Mutations in a minibinder directed at a bacterial DUF2203 family protein

Target, a bacterial DUF2203 family protein: MSFRFDRHYTVAQAQALLPRVQQTLARLRELRKAINRFNSQVTRQFPLGFDLGGPALHRHIRRQLEWEDILRNLDDQCIIVRDLDRGLVDFPSLREGREVFLCWEEGEPQIAYWHDLDAGYAGRQPL

Starting minibinder: MTEREARRRLRRALRRAIEELLRALREYEEAHPDPDDETAREIRRALIILLPPYDEINREWFR

Predicted structure:
Amino acid sequence: MSFRFDRHYTVAQAQALLPRVQQTLARLRELRKAINRFNSQVTRQFPLGFDLGGPALHRHIRRQLEWEDILRNLDDQCIIVRDLDRGLVDFPSLREGREVFLCWEEGEPQIAYWHDLDAGYAGRQPL
Amino acid sequence: MTEREARRRLRRALRRAIEELLRALREYEEAHPDPDDETAREIRRALIILLPPYDEINREWFR
Repeated sequence: MSFRFDRHYTVAQAQALLPRVQQTLARLRELRKAINRFNSQVTRQFPLGFDLGGPALHRHIRRQLEWEDILRNLDDQCIIVRDLDRGLVDFPSLREGREVFLCWEEGEPQIAYWHDLDAGYAGRQPL
Repeated sequence: MTEREARRRLRRALRRAIEELLRALREYEEAHPDPDDETAREIRRALIILLPPYDEINREWFR
């Protein structure tokens, strides 16, 4: 036997996590925006010999580290963000002894769908 | 050691190096507040150079 994931969620367990998952998605989007803004600045100014200053660099690096921390925490919990913009999230679960994903897209009021590990969003079925 | 394990070790090493350099740089900048201080500028540029490899390793790990 070998399951692909170390952790499996019931519908109720995944449902209970949704408010925190929503907060996490919002934070990831904020971080991505700030990181992209800084990277655009680097692309323009670094070849010209500029270093962008201490405060901006310190903020940027802390954002990069927070981004990594958030992704690591999600990975440790086996919570998979498939698409950050759509807010598409999968939770490993068991259905009749077989690993599946519970599938949730931000905007849906609750966990209502599942799909096989290889099927993706397009193959999701009602619980 | 597998390629995946080697990448994880490198990612951890880069993170530690970036954190230590940033901490040391902050202390140096506090003692040398001139934004044009040559040592501070060089270290800030070195940190900027380290970020693309760090981002790339992270993307591969969290894929």

All structures and binding effects described here were predicted by computation, not measured, and may be mistaken.

Mutant 1. N58V and W61M in the binder's second helix were expected to raise affinity greatly over the starting design. N58 had made no lasting contact, whereas valine lay against target E68; methionine gave up the tryptophan's contact with target R72. Binder R11 and Y54 also reached E68, and F62 reached target D75. The end of the helix may have seated more closely, though neither mutation could be credited alone. This mutant became the parent sequence, the best design so far and the basis for further mutations.

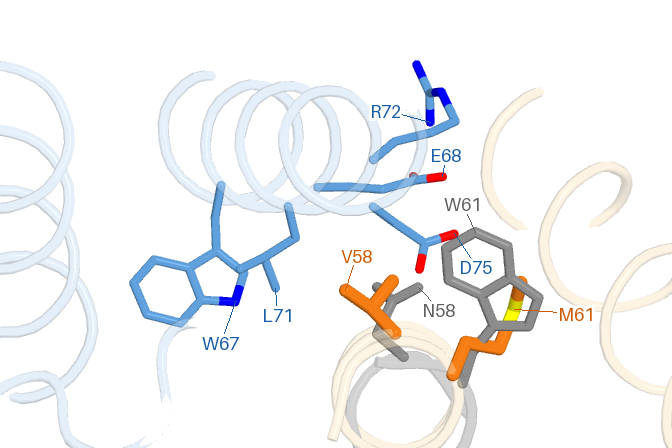
N58V and W61M near target W67, E68, L71, R72 and D75, with old side chains in gray, new ones in orange and target residues in blue. These views use one predicted model apiece and draw its polar contacts as dashes; the text follows the consensus of the predictions, so the two can differ.

Mutant 2. Against the parent sequence, the I49F, L51H mutant was probably a much weaker binder. Phenylalanine lost the contact that I49 had made with target F46. Histidine left target I61 to form hydrogen bonds with target N39, H60 and Q64, while binder I18 also lost I61. The new polar bonds apparently did not make up for the lost nonpolar contacts.

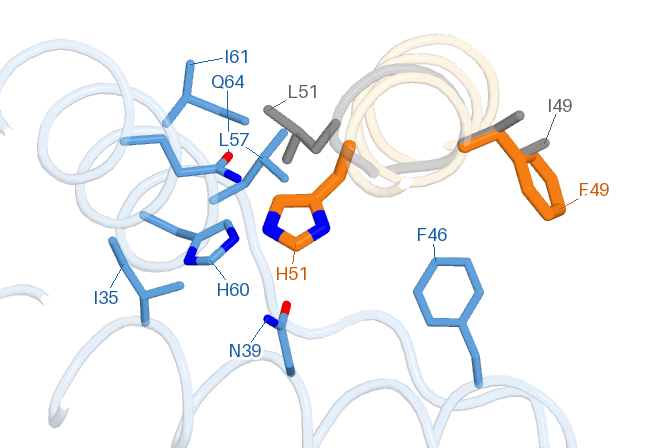
L51H and I49F with target I35, N39, F46, L57, H60, I61 and Q64.

Mutant 3. Given L51M, Y54H and F62Y, the binder was expected to fall far short of the parent sequence. Methionine still touched target I61 and added Q64. Histidine, however, abandoned the tyrosine's contacts with target L65 and E68, including a hydrogen bond to E68, for R32, I35 and W67. Residue 62 moved from target L71, R72 and D75 to R82, D83 and the backbone of L84. This rearrangement suggested a poorer fit at the binder's C-terminal end, with no single mutation identifiable as the cause.

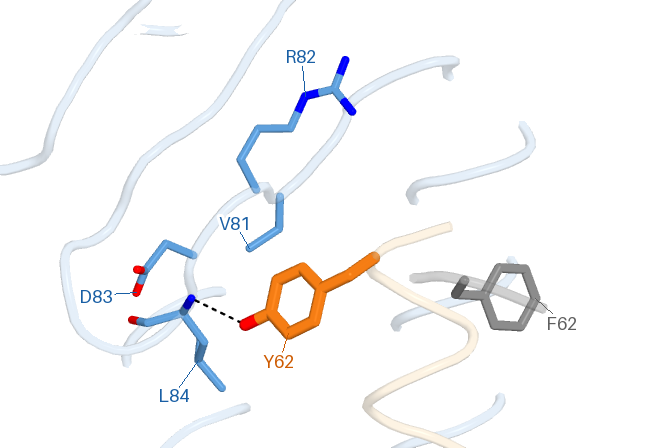
F62Y near target V81, R82, D83 and L84, with the old binder laid onto the new pose.

Mutant 4. I48F with V58N amounted to a large downgrade in predicted binding. I48 had nestled among target V42, F46 and D51, but phenylalanine touched only L52. Binder R41 and R45 lost hydrogen bonds to the target backbone at G49 and F46, respectively. Since the restored N58 still met target E68, the bulky ring at 48 was the likelier source of trouble.

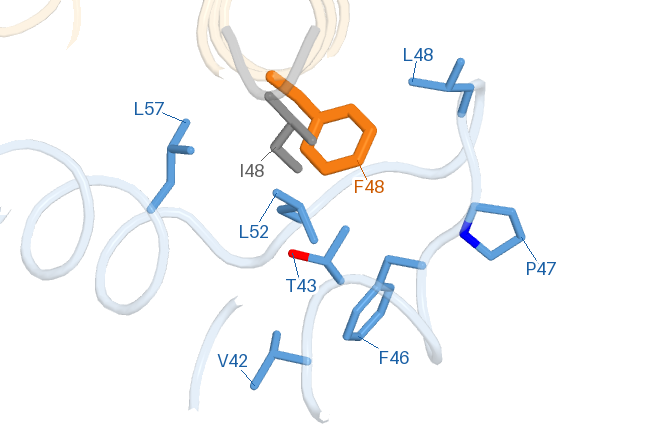
I48F with target V42, T43, F46, P47, L48, L52 and L57.

Mutant 5. R41Q, R45A and I49S were expected to lower affinity sharply. Binder R45 had lain along target F46, G49 and D51 and donated hydrogen bonds to the backbone of F46, G49 and F50; alanine kept only a contact with F46. Glutamine replaced R41's salt bridge to D51 with a hydrogen bond and lost the bond to G49, while serine no longer reached F46. Together they removed much of the hold on the target's G49–G53 loop.

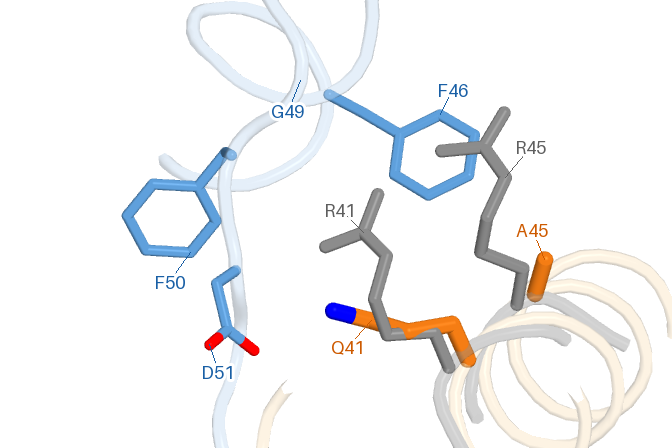
R45A and R41Q with target F46, G49, F50 and D51.

Mutant 6. The L51H, D55Q mutant was probably far weaker than the parent sequence. Histidine again traded target I61 for N39, H60 and Q64, and binder I18 again lost I61. Residue 55 only grazed the target, whether as aspartate or glutamine. Two poor results sharing L51H suggested that covering the nonpolar I61 mattered more than adding hydrogen bonds, although L51H was never tested alone.

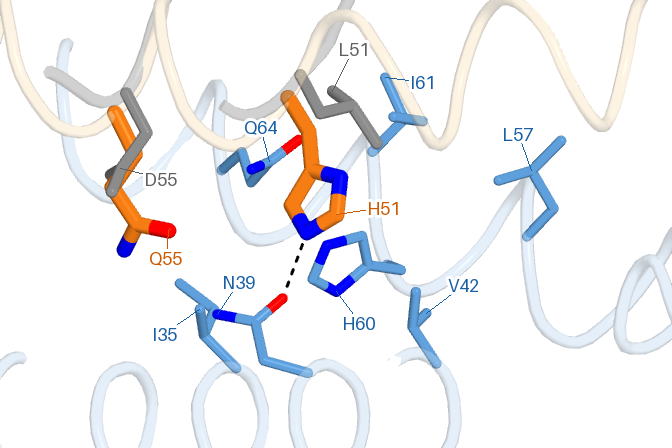
L51H and D55Q with target I35, N39, V42, L57, H60, I61 and Q64.

Mutant 7. With R45I alone, the binder was expected to fall short of the parent sequence. Isoleucine still met target F46, but lost the contacts with G49 and D51 and all of the arginine's backbone hydrogen bonds. Arginine can offer several hydrogen-bond donors to a loop's carbonyl oxygens, and nonpolar contact appeared to be an inadequate substitute.

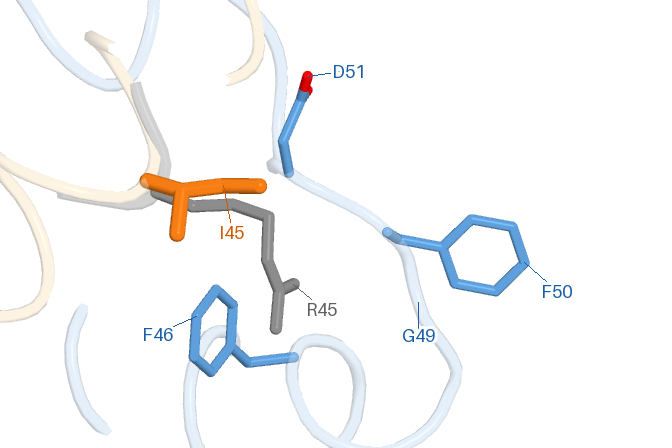
R45I with target F46, G49, F50 and D51.

Mutant 8. R44L was a severe downgrade to predicted binding. In the parent sequence, R44 had rested against target D51, G53 and L57 and formed a salt bridge with D51. The mutant gave no reliable model of the complex, so its contacts could not explain the result. A branched, nonpolar side chain may have been ill suited to a site beside a carboxylate and loop backbone.

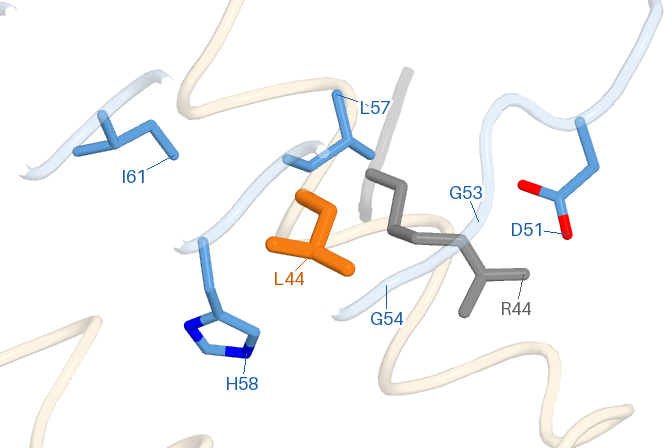
R44L with target D51, G53, G54, L57, H58 and I61.

Mutant 9. R41H, R45Y and V58R were expected to reduce affinity drastically, and the binder could not be placed on the target with confidence. The mutations removed two arginines that had bonded to the target loop around G49, along with the valine beside target E68. Loss of the loop anchors was a plausible cause, but the three effects could not be separated.

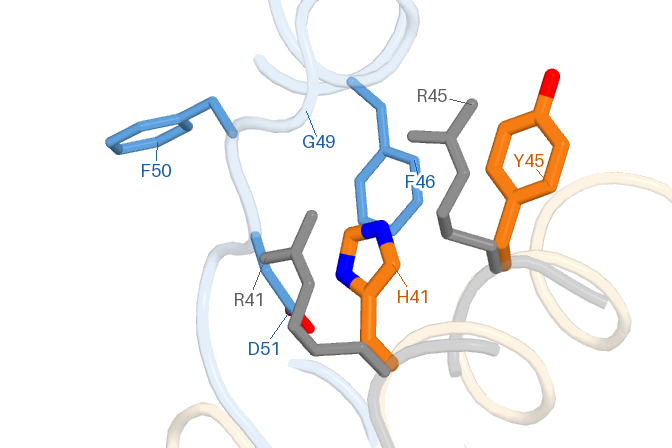
R45Y and R41H with target F46, G49, F50 and D51.

Mutant 10. The I48L mutant was probably about as good a binder as the parent sequence. Leucine kept target F46 and D51 and exchanged V42 for F38 and L57. This largely nonpolar site seemed to accept either of two aliphatic side chains of equal size. The parent sequence was retained.

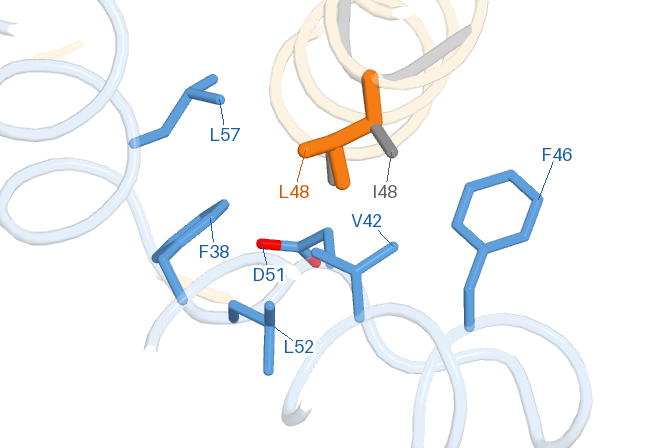
I48L with target F38, V42, F46, D51, L52 and L57.

Mutant 11. Given E19I, L22D and I48L, the binder was expected to surpass the parent sequence. In the first helix, I19 lay against target L65 as glutamate had, while D22 stayed beside target I61 and formed a hydrogen bond to H58. Binder L25 and E29 also closed against H58, and L48 made the same contacts as in mutant 10. Because I48L alone had been neutral, the gain probably involved the first helix, perhaps through closer engagement of H58. All three mutations entered the parent sequence.

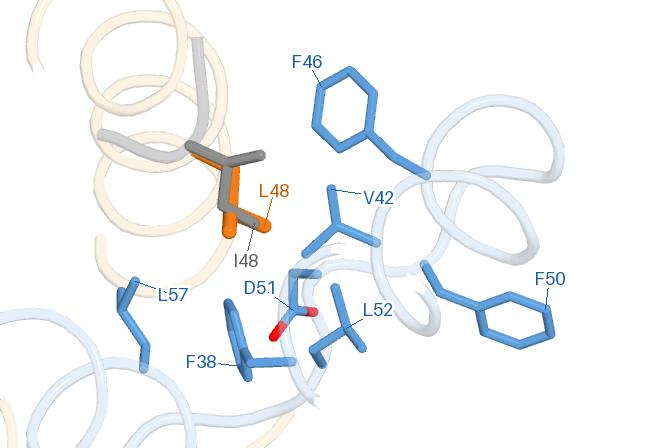
I48L with target F38, V42, F46, F50, D51, L52 and L57.

Mutant 12. R11K with R44N was essentially neutral for predicted binding and was not adopted. Lysine preserved the salt bridge to target E68. Asparagine lost target D51 but remained against G53 and L57. The salt bridge from residue 44 thus appeared dispensable, and the result with R44L more likely reflected leucine's shape or nonpolar character than the loss of charge alone.

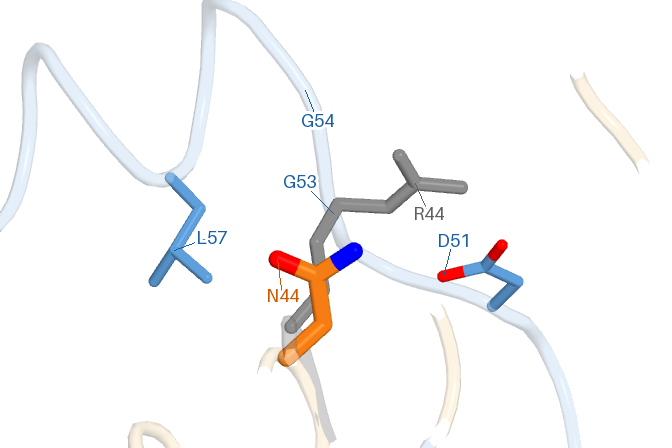
R44N with target D51, G53, G54 and L57.

Mutant 13. L25D was expected to lower affinity. Aspartate kept the leucine's contact with target H58 and added a hydrogen bond, but binder E29 lost its own bond and contact there, and binder R41 lost its salt bridge to target D51. A third carboxylate between D22 and E29 may have competed for the same histidine instead of adding to the interface.

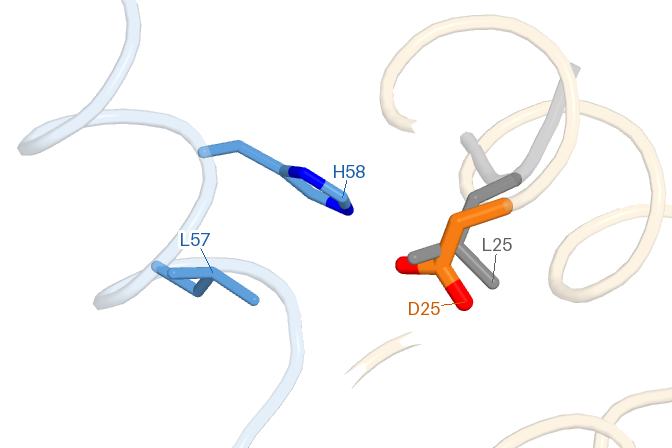
L25D with target L57 and H58.

Mutant 14. Relative to the parent sequence, the R45T, Y54V, F62D mutant was probably a far weaker binder. Threonine retained only target F46, valine left target L65 and E68 for I35, and aspartate lost target L71, R72 and D75 without finding another partner. The binder shifted on the target, and its R11 parted from E68. Smaller side chains at three separate anchors probably left too little to hold the original position.

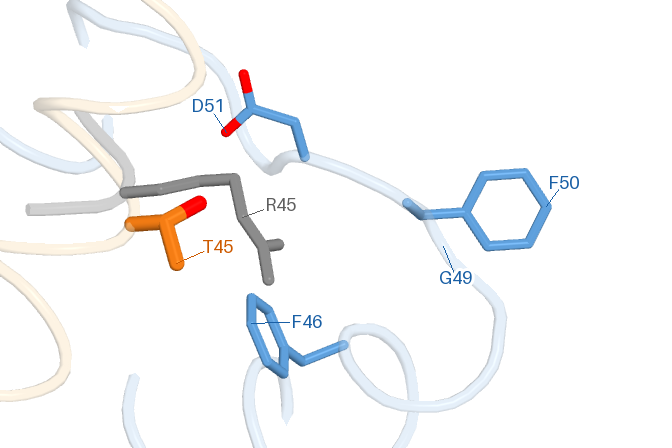
R45T with target F46, G49, F50 and D51.

Mutant 15. With E29N and L48Y, the binder was expected to bind less well than the parent sequence. Asparagine only brushed target H58, losing the glutamate's hydrogen bond. Tyrosine bonded to the backbone of target L52 but lost F46, and binder R41 lost its bonds to target G49 and D51. As in mutant 4, a ring at 48 coincided with a looser hold on the loop, although E29N may also have contributed.

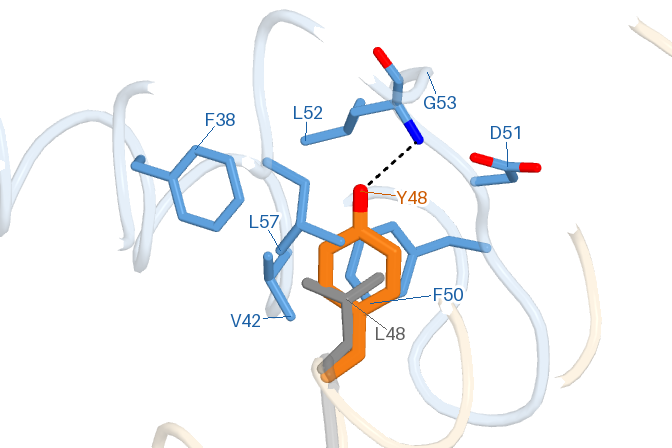
L48Y with target F38, V42, F50, D51, L52, G53 and L57.

Mutant 16. L47F with D55L was a roughly neutral change in predicted binding. Phenylalanine covered target L57 and I61 as leucine had, and L55 took over the aspartate's contact with target Q64. Both positions seemed tolerant, since different side chains reached the same partners. The parent sequence stayed unchanged.

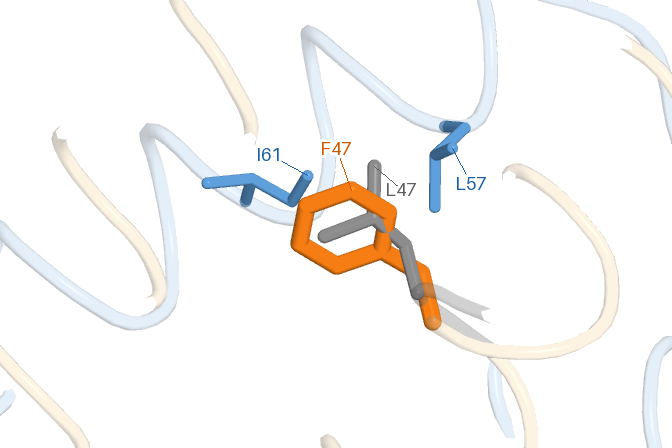
L47F with target L57 and I61.

Mutant 17. I18T, R26Q and R45Q were expected to lower affinity markedly. Threonine scarcely reached target I61, while Q26 stayed against target H58. Q45 made no persistent contact, and binder R41 lost its salt bridge to target D51. Glutamine can donate hydrogen bonds, but here it did not reproduce those of arginine. This agreed with the other replacements of R45, though the thinner cover on I61 may have added to the loss.

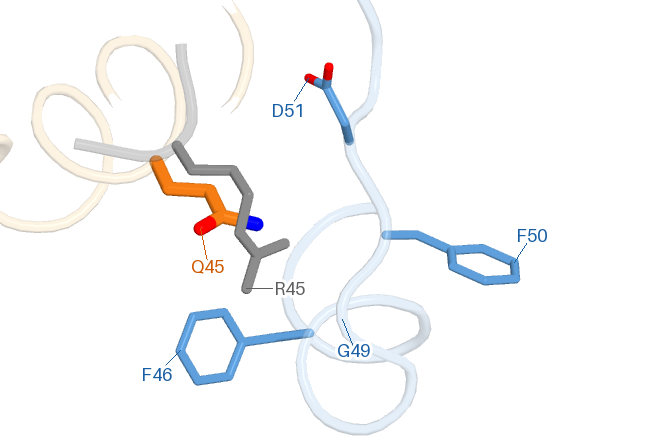
R45Q with target F46, G49, F50 and D51.

Mutant 18. The I19E, R26K, H32N mutant was probably on a par with the parent sequence, which was kept. Glutamate still met target L65, lysine still met target H58 while no longer lying close to the like-charged R62, and binder residue 32 remained without a steady partner. That position 19 could revert at no evident cost pointed to L22D as the likelier contributor in mutant 11, without proving it.

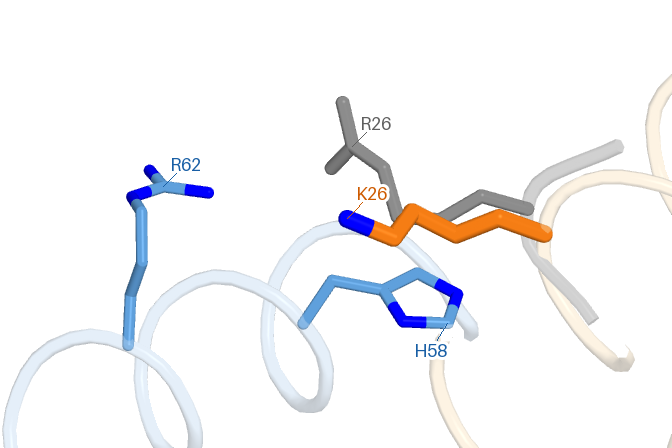
R26K with target H58 and R62.

Mutant 19. Given F62L, the binder was expected to surpass the parent sequence. Phenylalanine had lain against target L71 and the charged R72 and D75. Leucine kept L71 and reached W67, V81 and L84, a nonpolar cluster spanning a helix, a strand and a loop. Binder V58 also gained target W67, and binder D55 formed a hydrogen bond to target N39. The smaller aliphatic side chain probably fitted this cluster better than the ring could, and the mutation was kept.

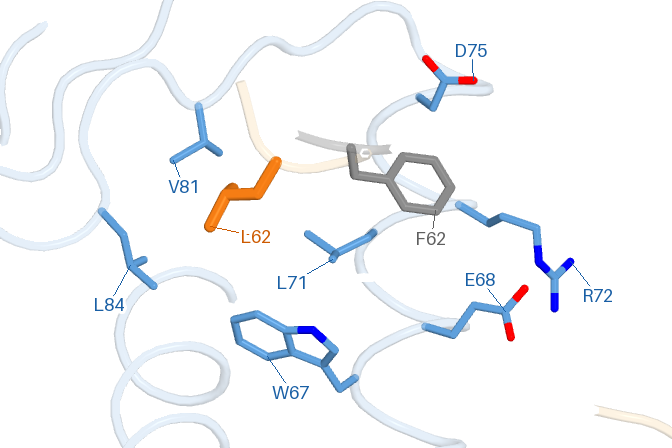
F62L with target W67, E68, L71, R72, D75, V81 and L84.

Mutant 19 was the best design overall and was predicted to bind far better than the starting minibinder, with a confidently modelled interface. It carried E19I, L22D, I48L, N58V, W61M and F62L.

Final minibinder: MTEREARRRLRRALRRAIIELDRALREYEEAHPDPDDETAREIRRALLILLPPYDEIVREMLR

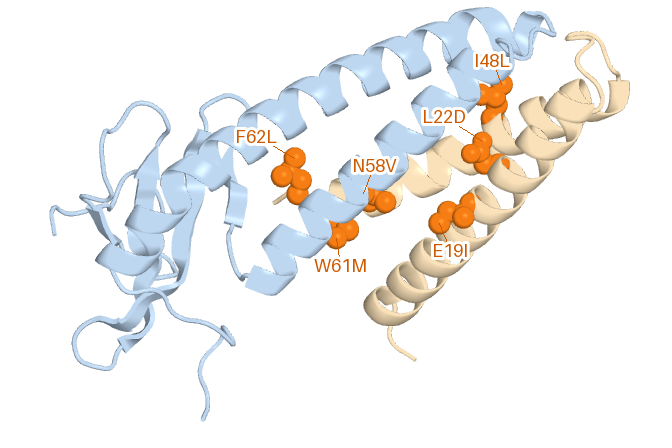
The whole final complex, with the target in pale blue, the binder in pale orange and side chains that differ from the start as orange spheres.

The predictions favored a binder that held the target's G49–G53 loop with polar side chains. Arginine at binder position 45 had the strongest support, since it bonded to the loop backbone and every mutant lacking it fared worse. R41, paired with target D51, was never replaced alone. Position 44 accepted arginine or asparagine, but not leucine.

Along the target's helices, the predictions favored nonpolar side chains of moderate size: leucine or isoleucine at binder position 48 beside target F46, and leucine at 51 against target I61. Position 47 also accepted phenylalanine. The preferred pattern around target H58 was binder D22 and E29 with a nonpolar L25 between them. Around target E68 it was a positive residue at 11, together with R15, Y54 and V58, although none of these was tested in isolation. Leucine at 62 was favored for the target's W67, L71, V81 and L84 cluster.

The changes to avoid, on these predictions, were replacing R45, placing leucine at 44 and adding a carboxylate at 25. Aromatic rings at 48, histidine at 51, replacements of I49 or Y54, and tyrosine or aspartate at 62 also appeared unfavorable, though only in combination with other mutations. New hydrogen bonds generally did not improve predicted binding when they displaced established contacts.